Researcher: How does a small helical binder grip a site made mostly of loops, where aromatic rings need nonpolar cover and nearby polar groups need partners? The target is an MmcQ/YjbR family DNA-binding protein from Bacillota, and the starting design is a 63-residue minibinder.

Target: MTRQELFTWIRQQYGTEPEYPWHDWNAVLRHNDNNKWYGVVLEVSADKLGLPEAGIVDVLNVKSDPLLIGSLRGQDGYFPAYHMNKEKWLSIQLGKPELDDAIKDLLSLSYELTAPKKRNSKLSAKNPGDSANGKEKETDDG

Starting design: PPPDDVMPSTYRMYVIMAKSAAKKGKSYDAFFDEMEDNGMPALSEAAKQAVIREVEALLAAEQ

Here is the predicted structure of the unmutated complex.
Amino acid sequence: MTRQELFTWIRQQYGTEPEYPWHDWNAVLRHNDNNKWYGVVLEVSADKLGLPEAGIVDVLNVKSDPLLIGSLRGQDGYFPAYHMNKEKWLSIQLGKPELDDAIKDLLSLSYELTAPKKRNSKLSAKNPGDSANGKEKETDDG
Amino acid sequence: PPPDDVMPSTYRMYVIMAKSAAKKGKSYDAFFDEMEDNGMPALSEAAKQAVIREVEALLAAEQ
């Protein structure tokens, strides 16, 4: 999944656009409602990631839990978060098609972890009628 | 000069965002709290002061 394909996918899933607060290649993926970051896309020199190739690679930083981060980092295409908190964030290399499903799953988790109180409950109530008040709650963690 | 306890590129990212936040009237303390909440690494107090000094110099040069 390339940077462009990722931005198309998040527009379709979340209705969000990348922002470029550093006036360069680096992008923030931000919620529309609480303005929190759910992803960061960075250009990184391959040698900074310990990769043997020359040149620049794109990484996606996502928020995750420490146990999942610990299990994934060190696998091919996963790195300690570049420029960000390494205890709660993880870098995933873009441009590797074999990682597409993992990127989608991890970014979706990051989106949920950074969502405000209950905005993501909209996913659970998407029936055709808007039985108006589908009061289905995803508050099982409190 | 950038502090030795932070990657130069991370420091530069902080300076750029801090300048934008300061131009919008946000306090430096609120800015650093927001950045840490968004997953940026916490800076030492010395590094925070370096960011503030550089932002103030940049803003002064624009006047």

Modeller: The structures and binding effects here, however plausible, are all computed and not measured. The binder's first helix covers the target's W22 with M13, I16 and M17, while S9 and T10 hydrogen-bond to the target's H83. Binder residues M17, M35, N38 and M40 surround the target's W37, and the binder's D37 forms a salt bridge with the target's K36. In the binder's loops, M7 rests against the target's Y82, P41 lies against its H83 and M84, and G39 makes a backbone hydrogen bond with its N85.

Researcher: What happens with the binder substitutions N38Y, in the second helix, and M40Q, in the loop after it?

Modeller: The variant scores far below the starting design. Both original residues contact the target's W37, with N38 also hydrogen-bonding to its backbone. The variant has no reliable placement, so a bulkier ring and a more polar chain are both only suspects.

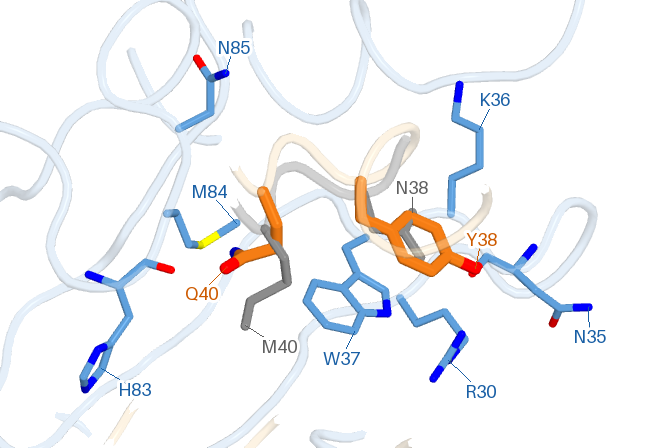
N38Y and M40Q overlaid on the earlier pose near the target's K36, W37 and M84, with old side chains gray, new ones orange and target residues blue. The close-ups each come from a single predicted structure, whose polar contacts are dashed; the text counts only contacts that most of the models share.

Researcher: And E34D with M35Q, in the second helix?

Modeller: This comes out behind in the prediction, with an uncertain pose. E34 only grazes the target's R30, whereas M35 lies against the target's W37, so a polar amide replacing nonpolar cover is a plausible cause.

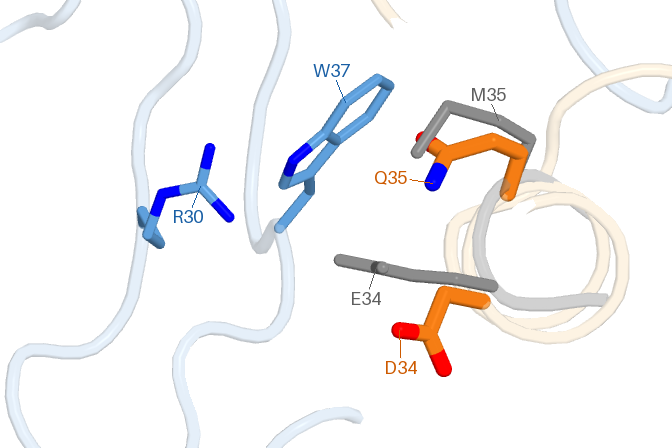
E34D and M35Q with the target's R30 and W37.

Researcher: What about P1G, at the N-terminus, with N38F?

Modeller: The predicted effect is positive, and this becomes the current lead. Position 1 has no lasting contact either way. F38 gives up the hydrogen bond but spreads across the target's N35, K36 and W37. That broader contact may help, though the substitutions aren't separated.

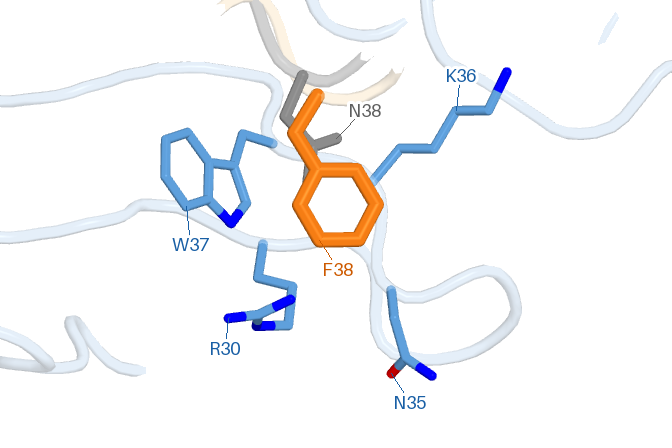
N38F beside the target's N35, K36 and W37.

Researcher: Suppose M7L, in the opening loop, comes with F38N.

Modeller: It scores below the current lead. L7 loses methionine's contact with the target's Y82 and only brushes H83. N38 regains its bond to the backbone of the target's W37, and S9 gains one to H83. The shorter, branched leucine may lack the reach, but the loss of phenylalanine could also contribute.

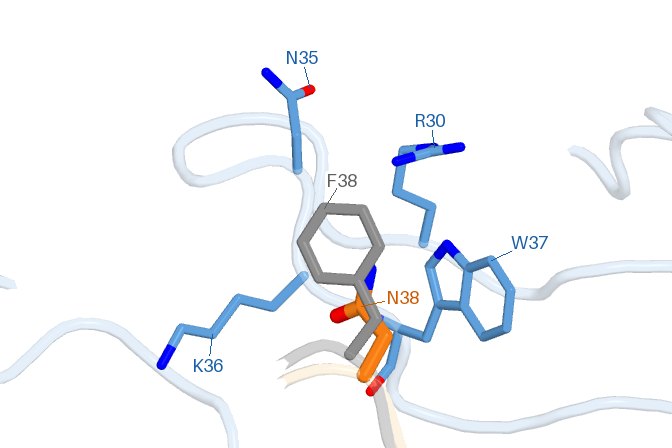
F38N beside the target's N35, K36 and W37.

Researcher: How does M17F, in the first helix, fare with D37E, in the second?

Modeller: It comes out far behind in the prediction and has no dependable pose. M17 spans the target's W22 and W37, where a rigid ring may fit poorly. Glutamate keeps the charge that pairs with the target's K36, but its extra length could misplace it.

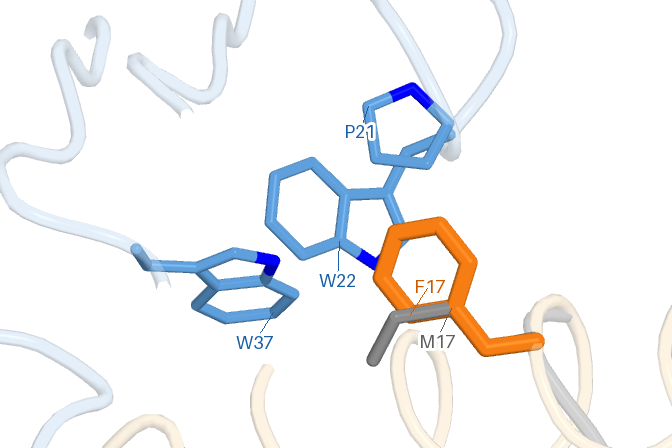
M17F overlaid on the earlier pose, with the target's P21, W22 and W37.

Researcher: And S9E with S20P, both in the first helix?

Modeller: The predicted effect is about neutral, so the current lead stays. In that lead, S9 only skims the target's Y82 and H83, and E9 still just skims H83. Position 20 has no consistent contact before or after. M35 loses its packing against the target's W37, with no evident net cost.

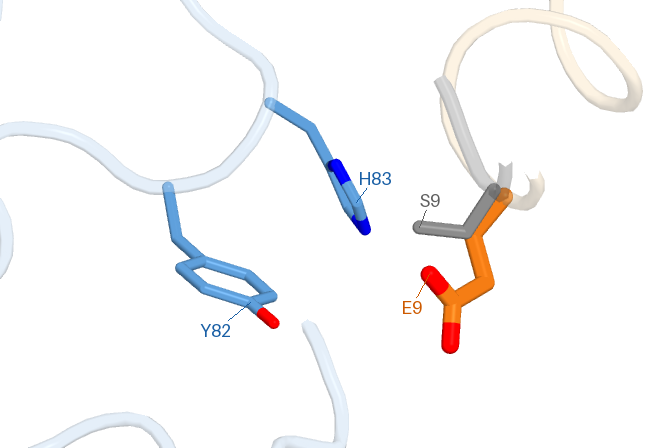
S9E near the target's Y82 and H83.

Researcher: What of the loop substitutions S27T and P41V?

Modeller: This variant scores far above the current lead and replaces it. Position 27 stays clear of the target. P41 rests on the target's M84, whereas V41 lies against H83 and forms a backbone-to-backbone hydrogen bond with it. Unlike proline, valine has a backbone NH to donate, which probably explains the gain, though S27T may contribute. M35 again loosens from the target's W37.

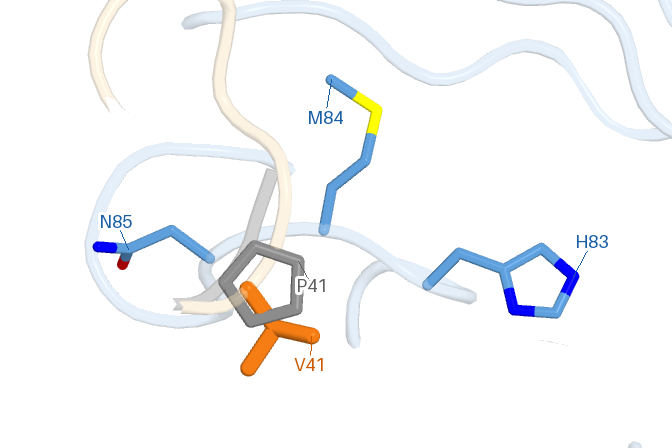
P41V with the target's H83, M84 and N85.

Researcher: With those carried forward, what do M7F and I16E do?

Modeller: Their predicted effect is strongly negative. F7 loses the contact with the target's Y82. E16 still lies against the target's W22, but puts a carboxylate where isoleucine offers hydrocarbon. Shielding a charge from water is costly, so keeping a contact needn't preserve its value.

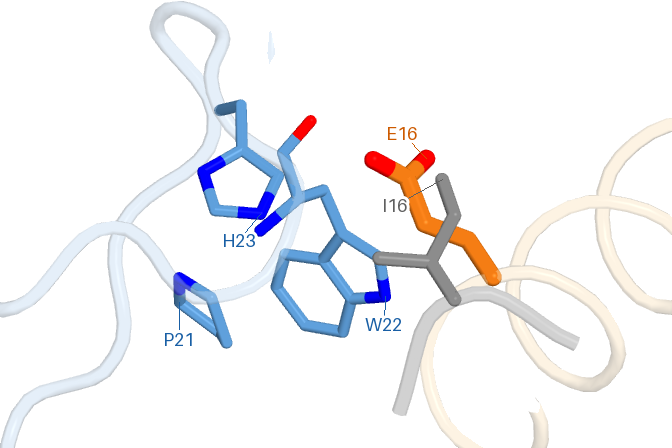
I16E beside the target's P21, W22 and H23.

Researcher: Next, M13D in the first helix with D37R?

Modeller: The pair comes out well behind in the prediction. D13 keeps the backbone hydrogen bond and packing with the target's W22, and swaps packing against H83 for a hydrogen bond. R37 loses the salt bridge, only grazing the target's N34 and K36. M17 gains contact with the target's P21, while F38 leaves its N35. Lost nonpolar bulk and a positive charge near lysine are both likely penalties.

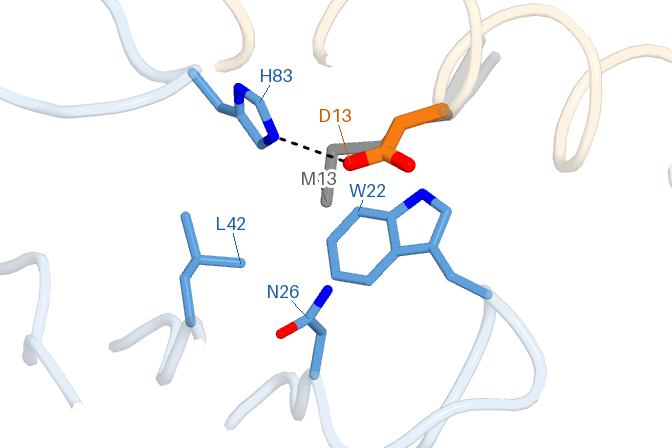
M13D among the target's W22, L42 and H83.

Researcher: And M13I with D37Q at the same positions?

Modeller: That scores far below the current lead, and its placement is unreliable. Isoleucine's branching may not suit the space M13 fills between the target's W22 and H83, and neutral glutamine cannot form a salt bridge with its K36.

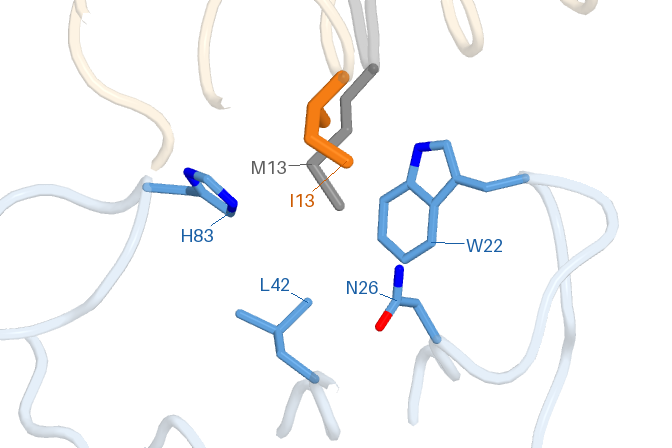
M13I among the target's W22, L42 and H83.

Researcher: What about I16S and M35I, one on each helix?

Modeller: The predicted effect is large and negative. S16 only brushes the target's P21, W22 and H23, where isoleucine sits against W22. Position 35 makes just glancing contact with the target's W37 either way, so uncovering W22 seems the likelier cause.

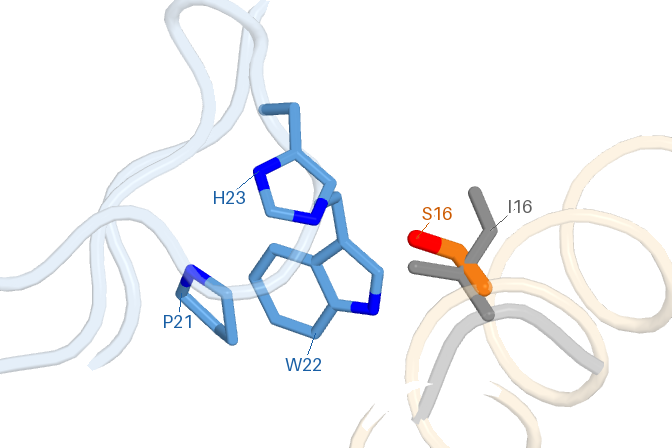
I16S near the target's P21, W22 and H23.

Researcher: How about T10V, in the first helix, with D37V?

Modeller: It comes out far behind in the prediction, without a trustworthy pose. Valine resembles threonine in shape but lacks the hydroxyl to bond with the target's H83. At binder position 37, it offers the target's K36 no charge. Either loss could be responsible.

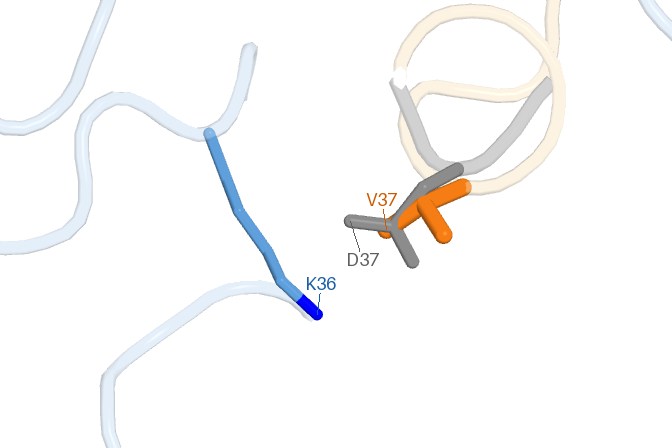
D37V overlaid on the earlier pose, with the target's K36.

Researcher: And the larger residues T10Y and D37L?

Modeller: These also score far below the current lead, and the binder's position is uncertain. Tyrosine has a hydroxyl, but probably holds it too far out to replace threonine's bond to the target's H83. Leucine cannot pair with the target's K36.

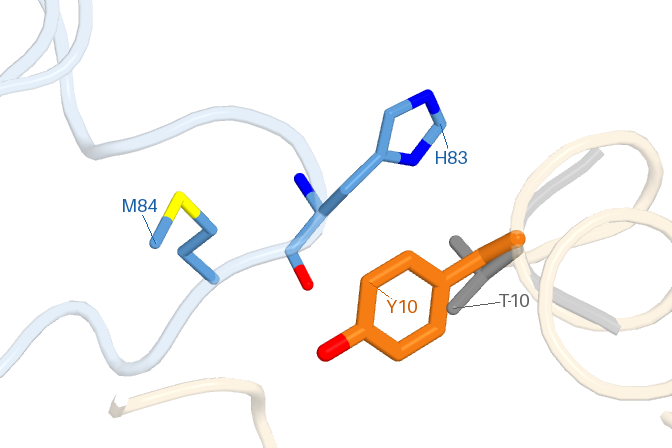
T10Y overlaid on the earlier pose, with the target's H83 and M84.

Researcher: What happens in the loops with M7V and M40S?

Modeller: The predicted effect is sharply negative, and no convincing pose emerges. The methionines reach the target's Y82 and W37, respectively. Both replacements are much shorter and may leave those rings exposed.

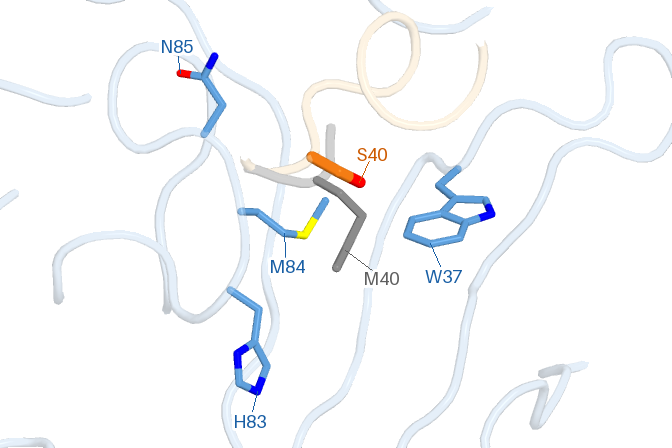
M40S overlaid on the earlier pose, with the target's W37, H83 and M84.

Researcher: And M17L together with D37Q?

Modeller: This variant lands far behind in the prediction. L17 contacts the target's P21 and W22 but no longer reaches its W37. Q37 has no stable partner, leaving the salt bridge with the target's K36 broken. Two links to the same target loop go at once, so I can't divide the blame.

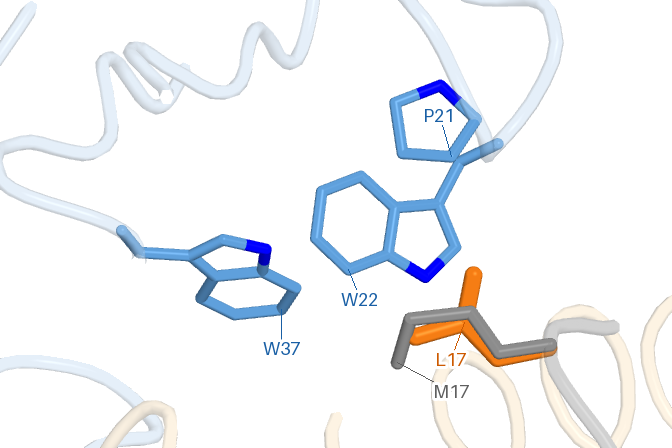
L17, from M17L, with the target's P21, W22 and W37.

Researcher: What about the neighbouring substitutions I16L and M17F?

Modeller: They score far below the current lead, with no credible placement. Both stay hydrophobic, which suggests that shape matters where the first helix meets the target's W22 and W37. M17F appears in an earlier poor variant too, but never alone.

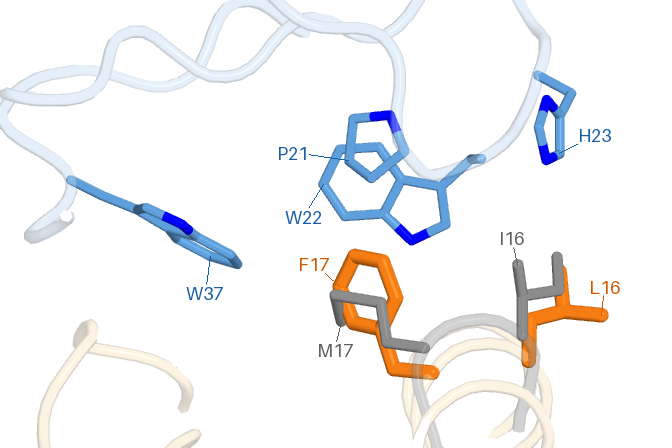
I16L and M17F with the target's P21, W22, H23 and W37.

Researcher: And S9T with I16M, both in the first helix?

Modeller: The predicted effect is strongly negative. Position 9 still only grazes the target's H83, and M16 lies against its W22 as isoleucine does. The contacts don't explain this result.

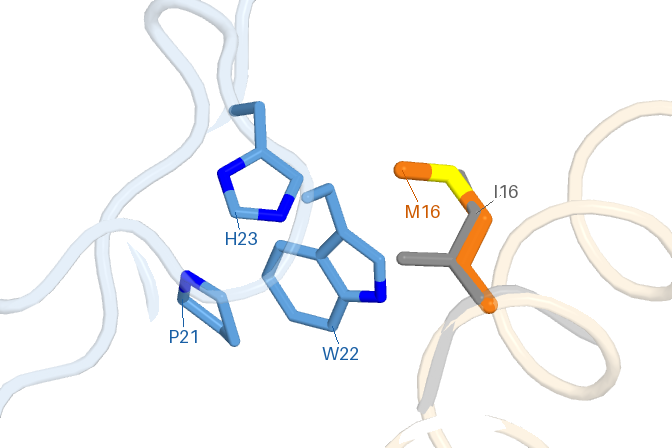
I16M beside the target's P21, W22 and H23.

Researcher: What does R12N, in the first helix, do alongside F38N?

Modeller: It comes out ahead in the prediction and becomes the current lead. Position 12 has no persistent target contact in either form. N38 trades phenylalanine's broader coverage for the hydrogen bond to the backbone of the target's W37, and M35 settles against that ring again. F38N also appears in the lower-scoring variant with M7L, so its value may depend on context, or the accompanying substitutions may decide both outcomes.

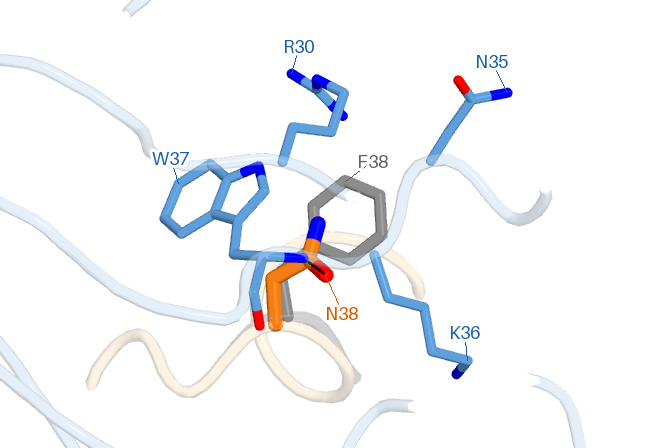
F38N with the target's R30, K36 and W37.

Researcher: From there, what about M17E and N38D?

Modeller: The variant scores far below the current lead and has no reliable pose. M17 covers the target's P21, W22 and W37, a probably poor setting for a charge. Aspartate also lacks the side-chain NH₂ with which asparagine can donate a hydrogen bond to the target's backbone.

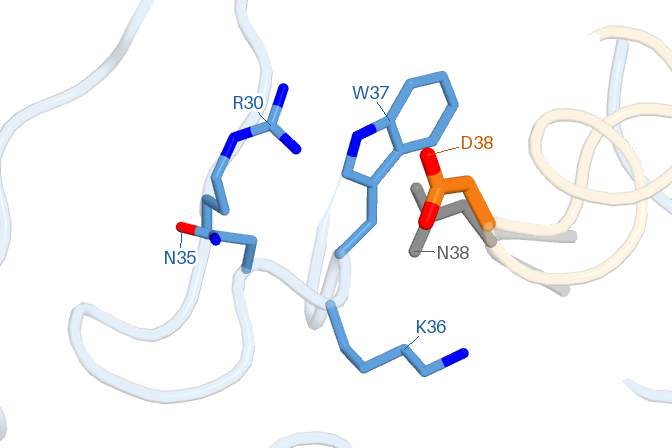
N38D with the target's R30, K36 and W37.

Researcher: Which design is best overall?

Modeller: The one carrying P1G, R12N, S27T and P41V, with asparagine restored at position 38. It scores far above the start, and its interface is predicted with confidence.

Final design: GPPDDVMPSTYNMYVIMAKSAAKKGKTYDAFFDEMEDNGMVALSEAAKQAVIREVEALLAAEQ

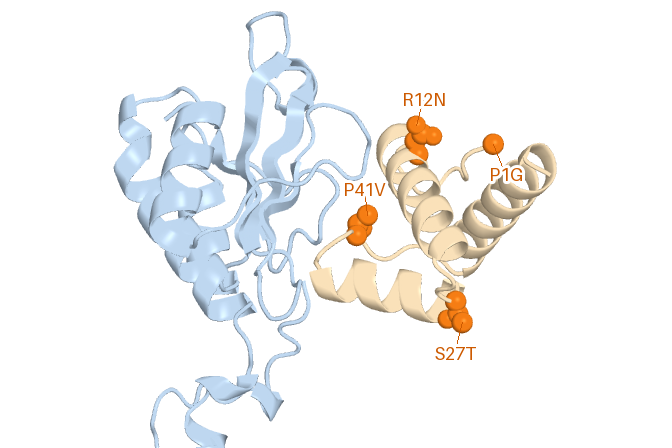
The final complex, with the target pale blue, the binder pale orange and side chains that differ from the start as orange spheres.

Researcher: So what does this target want from a binder?

Modeller: With the caution that every variant changes two residues, the predictions favor well-fitted nonpolar cover for its aromatic rings. That means binder M13 and I16 at the target's W22, M17 spanning W22 and W37, M35 and M40 at W37, and M7 at Y82.

Around that core, they favor binder T10 hydrogen-bonding to the target's H83, D37 pairing with its K36, and backbone bonds from G39 to its N85 and V41 to its H83. The largest predicted gain accompanies valine replacing proline at 41. Binder position 38 accommodates either asparagine's hydrogen bond or phenylalanine's broader contact.

They disfavor charged or small polar side chains against the tryptophans, and every variant that replaces the binder's D37 fares far worse. Even swaps between hydrophobic residues at 13, 16 and 17 accompany large predicted losses, so this site appears to need the fitting shape as well as the fitting chemistry.